# Nanobody substitutions against a BlaI/MecI/CopY family regulator

The site on this target, a BlaI/MecI/CopY family transcriptional regulator from Bacillota, posed a mixed chemical problem. Small hydrophobic side chains lay among lysine, arginine, histidines and exposed backbone, so a binder had to cover nonpolar surface without stranding polar groups.

Target sequence: MEHLSNGEWTLMNALWERQPATVAQLVHALAPETGWSKHTVMTMLSRLEQKGAVSCTQGERAREYSALLARDKAAARETDSFLSKVYGGSLGLMVNSMLRAHSLSDEEVEELRALLGSAEGGGGK

Starting nanobody: QVQLVESGGGLVQPGGSLRLSCAASGFTFDYADIAWFRQAPGKEREGVSWLRVYNGKATYVDSVKDRFTISRHNANNTVYLQMNMLKPEDTAIYYCAADDLDDTSNPLQPNYYWGQGTQVTVSS

Backbone model:
């Protein structure tokens, strides 16, 4: 699957929040953030169809769009790409950078600690 | 199908008021952009005011700002143009136009459906 542009990512987030959706519904959902016209939304949908990220079916009133690309898979691919590009694939370097920049709250550090404990327990199989 | 029926035009003196109505049917009202256009004798049709029906956001050309108000009545799927402080230069045929945002048959421009037009004449 090709990379999603920032605009395409914005549209996918709208679909993951509510699908299936018509063009009018997407224009409405995206108006506060983007102010995109009907034309812009249709252009982004066409690009996403070409990438295999969305599908289109005829609904009762209008064409309806649904996400084929799952949010968690899109997020994982983006995270892996960023980690590889910026930190040479090292999660440790990324987390260390965030800690040094004070980008993580105490709550976030505790959440990470809990997640790592859970993964270690599961990994014993 | 889509139908737009305009009413409320007429003859009025300068400084007077008129309210135009556009009764709309054949599409989901909340998924429409509705506009008023006008065409004066010998001139091209020009946009006057636009309404995003869903959220009530209205825009106007500068020449009518503060004098005209576009609004809606959800109970009867009607859009109004309240025209106050009318001037002779407001004399025109006024058209209601609707763009159904779910009509994707022409992605490059609004797919306006047009009413028949109603004459507004501002004269002494």
């Amino acid at each position: 699957m090709e990379h999603l542009s920032n605009g395409e990512w914005t549209l996918m987030n709208a679909l993951w929040e509510r699908q299936p959706a018509t063009v009018a519904q997407l224009v409405h959902a995206l108006a506060p953030e983007t102010g995109w016209s009907k034309h812009t939304v249709m252009t982004m949908l066409s690009r996403l169809e070409q990438k295999g990220a969305v599908s289109c079916t005829q609904g009762e009133r209008a064409r309806e769009y649904s996400a084929l690309l799952a949010r968690d898979k899109a997020a994982a691919r983006e995270t892996d790409s960023f980690l590889s590009k910026v930190y040479g694939g090292s999660l440790g370097l990324m987390v260390n950078s965030m800690l040094r920049a004070h980008s993580l709250s105490d709550e976030e550090v505790e959440e990470l600690r809990a997640l790592l404990g859970s993964a270690e327990g599961g990994g014993g199989k | 199908q889509v139908q737009l029926v305009e009413s409320g035009g007429g003859l009025v003196q300068p400084g007077g008021s008129l309210r135009l109505s556009c009764a709309a049917s054949g599409f989901t009202f909340d998924y429409a952009d509705i506009a008023w256009f006008r065409q004066a004798p010998g001139k091209e049709r020009e946009g006057v005011s636009w309404l995003r029906v869903y959220n009530g956001k209205a825009t106007y050309v500068d020449s009518v700002k503060d004098r005209f108000t576009i609004s809606r009545h959800n109970a009867n799927n009607t859009v109004y143009l309240q025209m106050n402080m009318l001037k002779p230069e407001d004399t025109a045929i006024y058209y209601c136009a609707a763009d159904d945002l779910d009509d994707t048959s022409n992605p490059l421009q609004p797919n306006y459906y047009w009413g028949q037009g109603t004459q507004v004449t501002v004269s002494s």

All structures and effects on binding came from computational prediction, and none was measured. Residues are numbered sequentially along each chain, without an antibody numbering scheme. Substitutions were made in the best nanobody so far, called the parent.

## Y31F+D100Y+L101A

For Y31F+D100Y+L101A, predicted binding deteriorated sharply. In the parent, Y31 in CDR1 hydrogen-bonded to target Q25, while in CDR3, D100 made a backbone hydrogen bond with target K38 and L101 lay against target A24 and K38. The variant could not be placed reliably, so the lost hydroxyl, charge and leucine bulk were only possible causes.

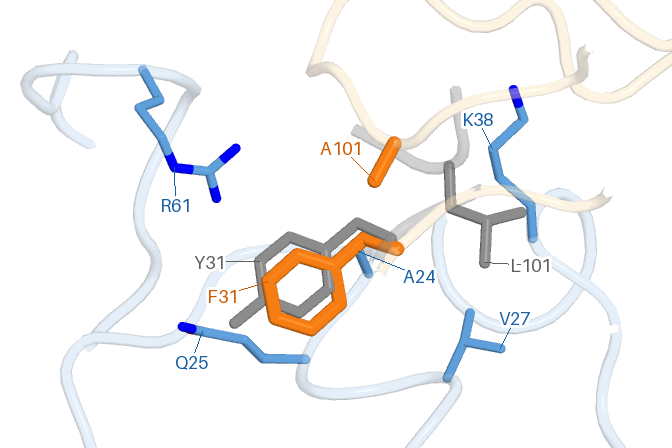
Y31F and L101A overlaid on the parent's pose near target A24, Q25 and K38, with old side chains gray, new ones orange and target residues blue. Here and below, any dashes link polar atoms that lie close in one sampled model; a bond that most other predictions lack is treated as absent in the text.

## Y54H+D99N+L101P

The Y54H+D99N+L101P design was expected to bind far more weakly than the parent. Y54 in CDR2 had rested on target H28, and D99 had formed a salt bridge with target K38. No dependable pose emerged, but asparagine lacks the charge for that bridge, and proline may have distorted CDR3.

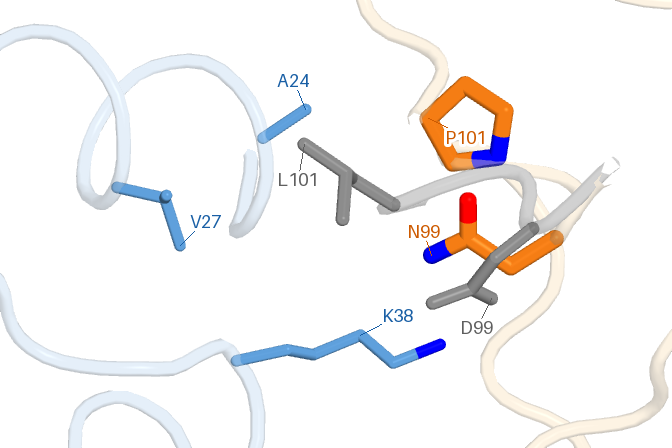
L101P and D99N overlaid on the parent's pose near target A24, V27 and K38.

## Y54D+D103S+L108V

With Y54D+D103S+L108V, the nanobody was predicted to associate much less readily, and its placement was uncertain. In the parent's CDR3, D103 had made a backbone hydrogen bond with target K38, and L108 had grazed target H39. Losing the aromatic ring beside target H28 was one plausible cost.

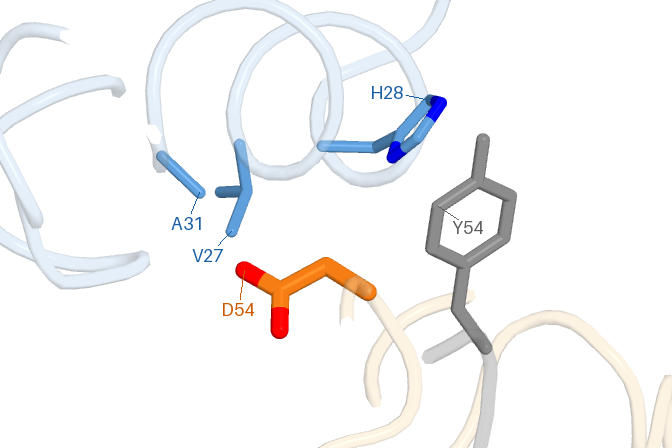
Y54D superimposed on the parent's pose beside target V27, H28 and A31.

## Y54N+D102T

The takeaway for Y54N+D102T was a large drop in computed binding, with no trustworthy pose. The parent's D102 had hydrogen-bonded to target T22 and the backbone of A24. A carboxylate suits such a spot at the start of a helix, and threonine probably fitted less well, although the ring at binder position 54 was also gone.

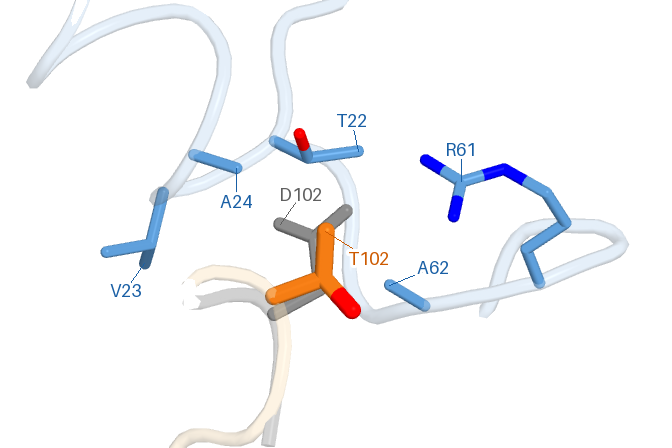
D102T overlaid on the parent's pose near target T22, A24 and A62.

## Y54F+S105T+Q109G

The Y54F+S105T+Q109G design was expected to bind more tightly, and it replaced the starting nanobody as parent. F54 kept the contact with target H28 and added A31, suggesting that a less polar ring suited this helix face. In CDR3, position 105 still had no lasting contact, G109 now brushed target K38 and H39, and P107 lost its packing against target M42. No single substitution could be credited.

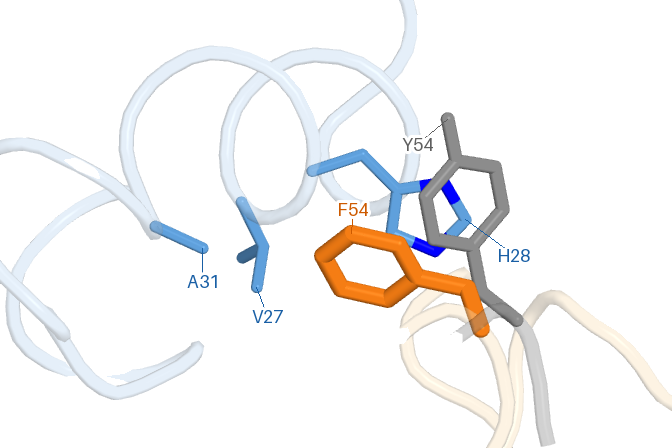
Y54F beside target V27, H28 and A31.

## D33E+K57A+L108E

The D33E+K57A+L108E variant was predicted to associate more readily and was carried forward. Positions 33 in CDR1 and 57 in CDR2 made no persistent contact before or after, and E108 only skimmed target H39, as leucine had. The binder's unchanged R52 gained a hydrogen bond to the backbone of target W36. The substituted residues' own contacts did not explain the gain, which may have been indirect.

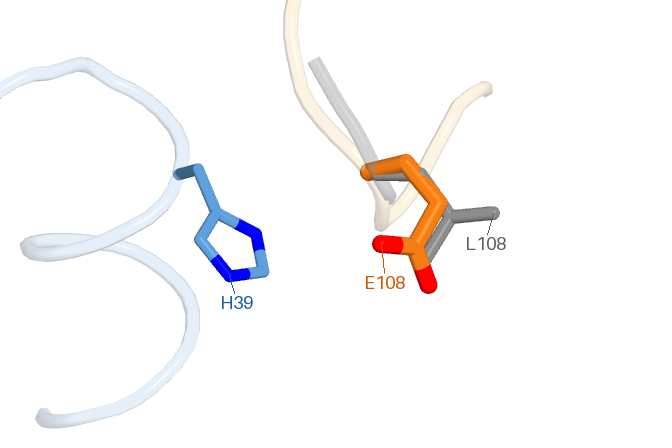
L108E beside target H39.

## T28I+D30Y

For T28I+D30Y, predicted binding improved, and this design became the parent. Both CDR1 positions had been marginal contacts. Now I28 packed against target R61, and Y30 both packed against and hydrogen-bonded to target H28, so the larger side chains probably filled space left open. Binder Y31 traded its hydrogen bond to target Q25 for packing, and F54 reached target V27.

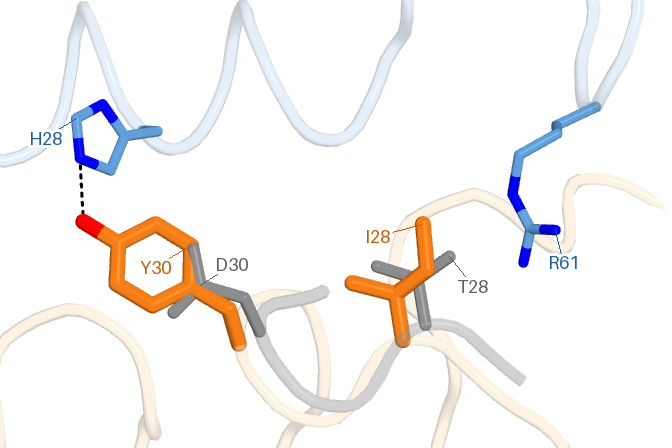
D30Y and T28I with target H28 and R61.

## N55Q+L101G+D102V

The N55Q+L101G+D102V design was expected to bind much more weakly and had no reliable pose. N55 in CDR2 had hardly reached target A31, whereas L101 and D102 had both covered target A24. Glycine offers no side chain to pack and valine's cannot hydrogen-bond, making the CDR3 substitutions the likelier causes.

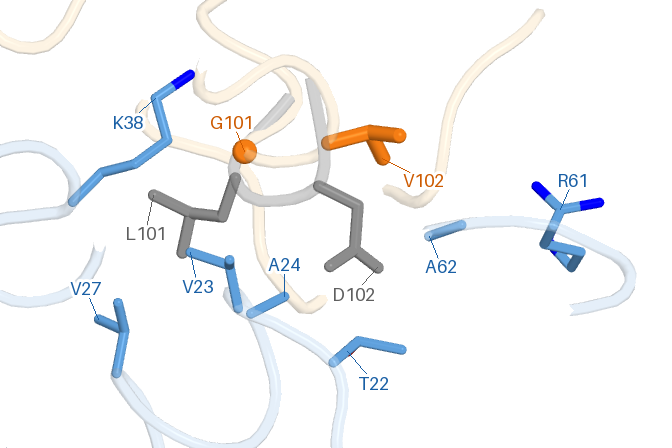
D102V and L101G superimposed on the parent's pose near target T22, A24 and K38.

## Y30E+R52I+G109Q

With Y30E+R52I+G109Q, the nanobody was modelled as associating far less readily. E30 kept a hydrogen bond to target H28 but lost the packing, I52 lost the bond to the backbone of target W36, and Q109 no longer brushed the target. New contacts elsewhere, including a salt bridge from binder D100 to target R61, apparently did not compensate.

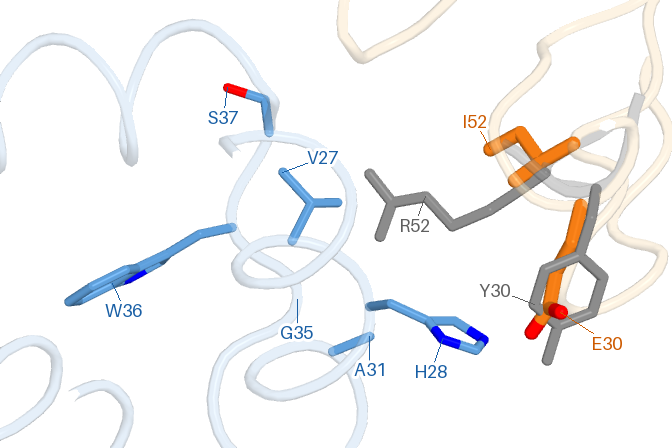
R52I and Y30E near target H28 and W36.

## I28W+L101W+E108T

For I28W+L101W+E108T, computed binding deteriorated greatly. W28 still lay against target R61, T108 remained at the edge of target H39, and W101 kept leucine's partners while adding target V27, which binder F54 lost. Tryptophan may have crowded its neighbor, but the contacts did not explain so large a decline.

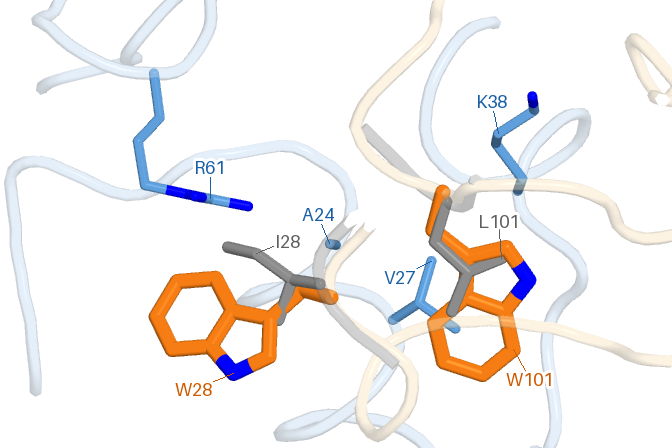
L101W and I28W with target A24, V27, K38 and R61.

## F54M+L101G+E108G

The F54M+L101G+E108G design was expected to bind far more weakly and could not be positioned with confidence. F54 had spanned target V27, H28 and A31, and flexible methionine may have been a poor stand-in for a flat ring. The glycines removed the L101 side chain and the peripheral E108 charge, and may also have loosened CDR3.

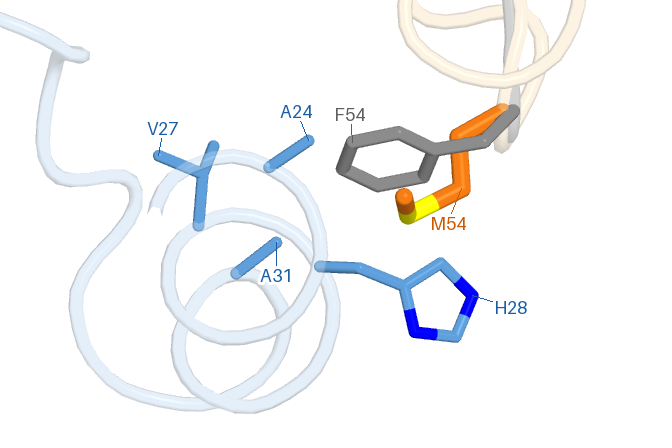
F54M overlaid on the parent's pose beside target V27, H28 and A31.

## D99N+L101A

The D99N+L101A variant was predicted to associate much less readily, with no dependable pose. Both parent residues had engaged target K38, D99 through charge and L101 through packing. The pair of substitutions probably weakened both ways of holding that lysine.

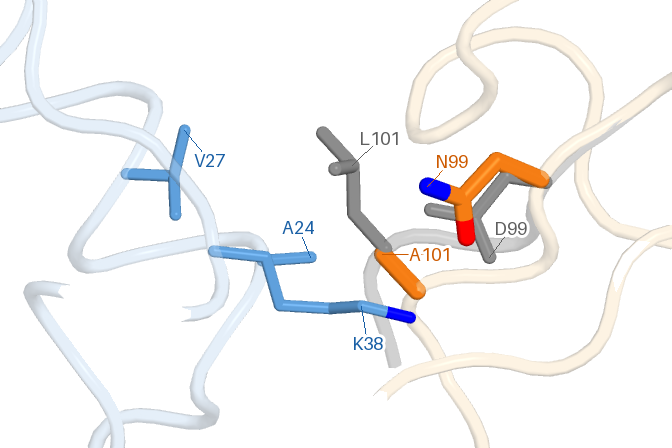
L101A and D99N superimposed on the parent's pose near target A24 and K38.

## D102T+E108T

The takeaway for D102T+E108T was a steep fall in predicted binding and an uncertain placement. D102 had hydrogen-bonded to target T22 and the A24 backbone, while E108 had only grazed target H39. That pointed toward position 102, although each substitution also removed a negative charge near a basic site.

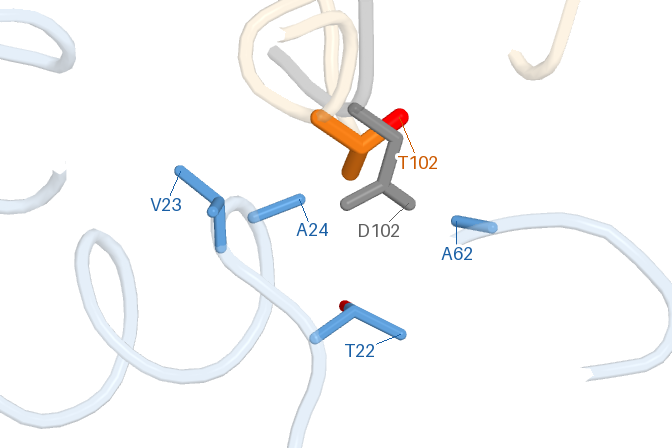
D102T overlaid on the parent's pose near target T22, V23, A24 and A62.

## F54K+D102N

The F54K+D102N design was expected to bind much more weakly, and no convincing pose was found. Asparagine preserves aspartate's shape but, being neutral, may have accepted hydrogen bonds from target T22 and A24 less well. Lysine also put a charge where F54 had covered nonpolar target V27 and A31, so either change could have been responsible.

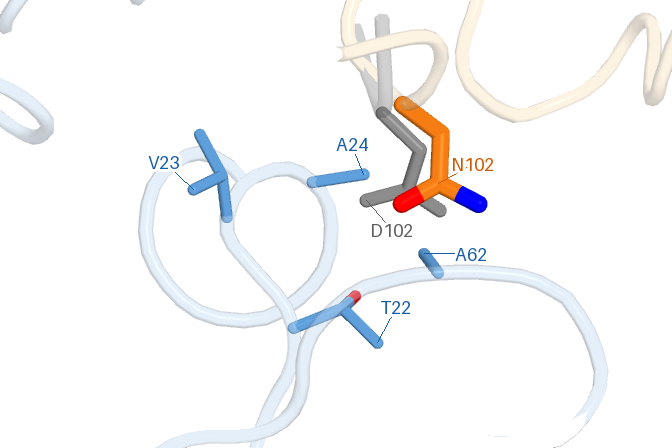
D102N superimposed on the parent's pose near target T22, A24 and A62.

## D99Q+D100W

With D99Q+D100W, the nanobody was predicted to associate far less readily, and its pose was unresolved. Glutamine could not preserve the salt bridge to target K38. D100 had met that lysine through a backbone hydrogen bond, which bulky tryptophan may have disturbed by reshaping the loop.

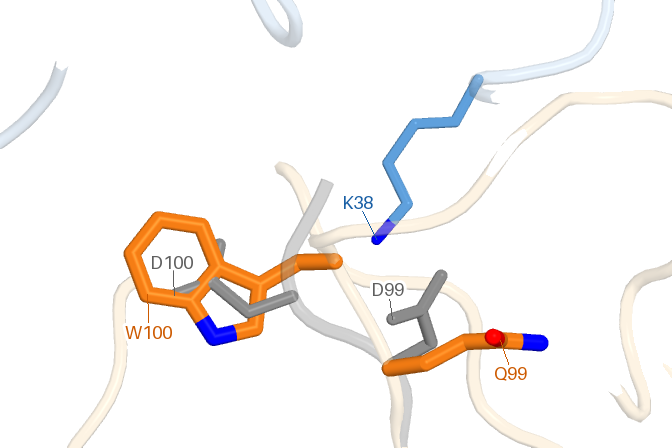
D100W and D99Q overlaid on the parent's pose beside target K38.

## T28I+D30Y+D33E+Y54F+K57A+S105T+L108E+Q109G

The best design combined Y54F+S105T+Q109G, D33E+K57A+L108E and T28I+D30Y. It was predicted to bind far better than the starting nanobody, with moderate confidence in the modelled interface.

Final sequence: QVQLVESGGGLVQPGGSLRLSCAASGFIFYYAEIAWFRQAPGKEREGVSWLRVFNGAATYVDSVKDRFTISRHNANNTVYLQMNMLKPEDTAIYYCAADDLDDTTNPEGPNYYWGQGTQVTVSS

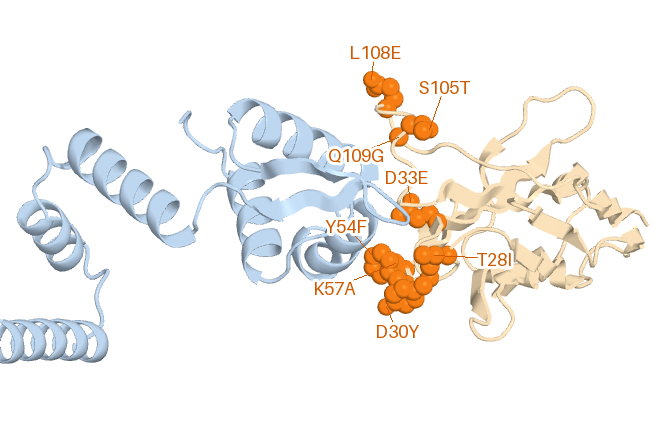
The final complex, with the target pale blue, the binder pale orange and side chains that differ from the start as orange spheres.

## What this target wants from a binder

The predictions favored keeping the CDR3 core: an acidic D99 for target K38, a medium-sized hydrophobic L101 against target A24 and K38, and the D102 carboxylate at target T22 and the A24 backbone. Binder D100, D103 and P107 added backbone hydrogen bonds with target K38 or H39, and T104 covered target V23 and M42.

Around that core, they favored a nonpolar ring at binder position 54 over target V27, H28 and A31, tyrosines at 30 and 31 beside target H28, isoleucine at 28 against target R61, and R52 as a donor to the target W36 backbone.

They disfavored designs that neutralized D99 or D102, replaced L101 with alanine, glycine, proline or tryptophan, or put a strongly polar or flexible side chain at 54. Because substitutions always came in groups, each of these preferences remained an inference.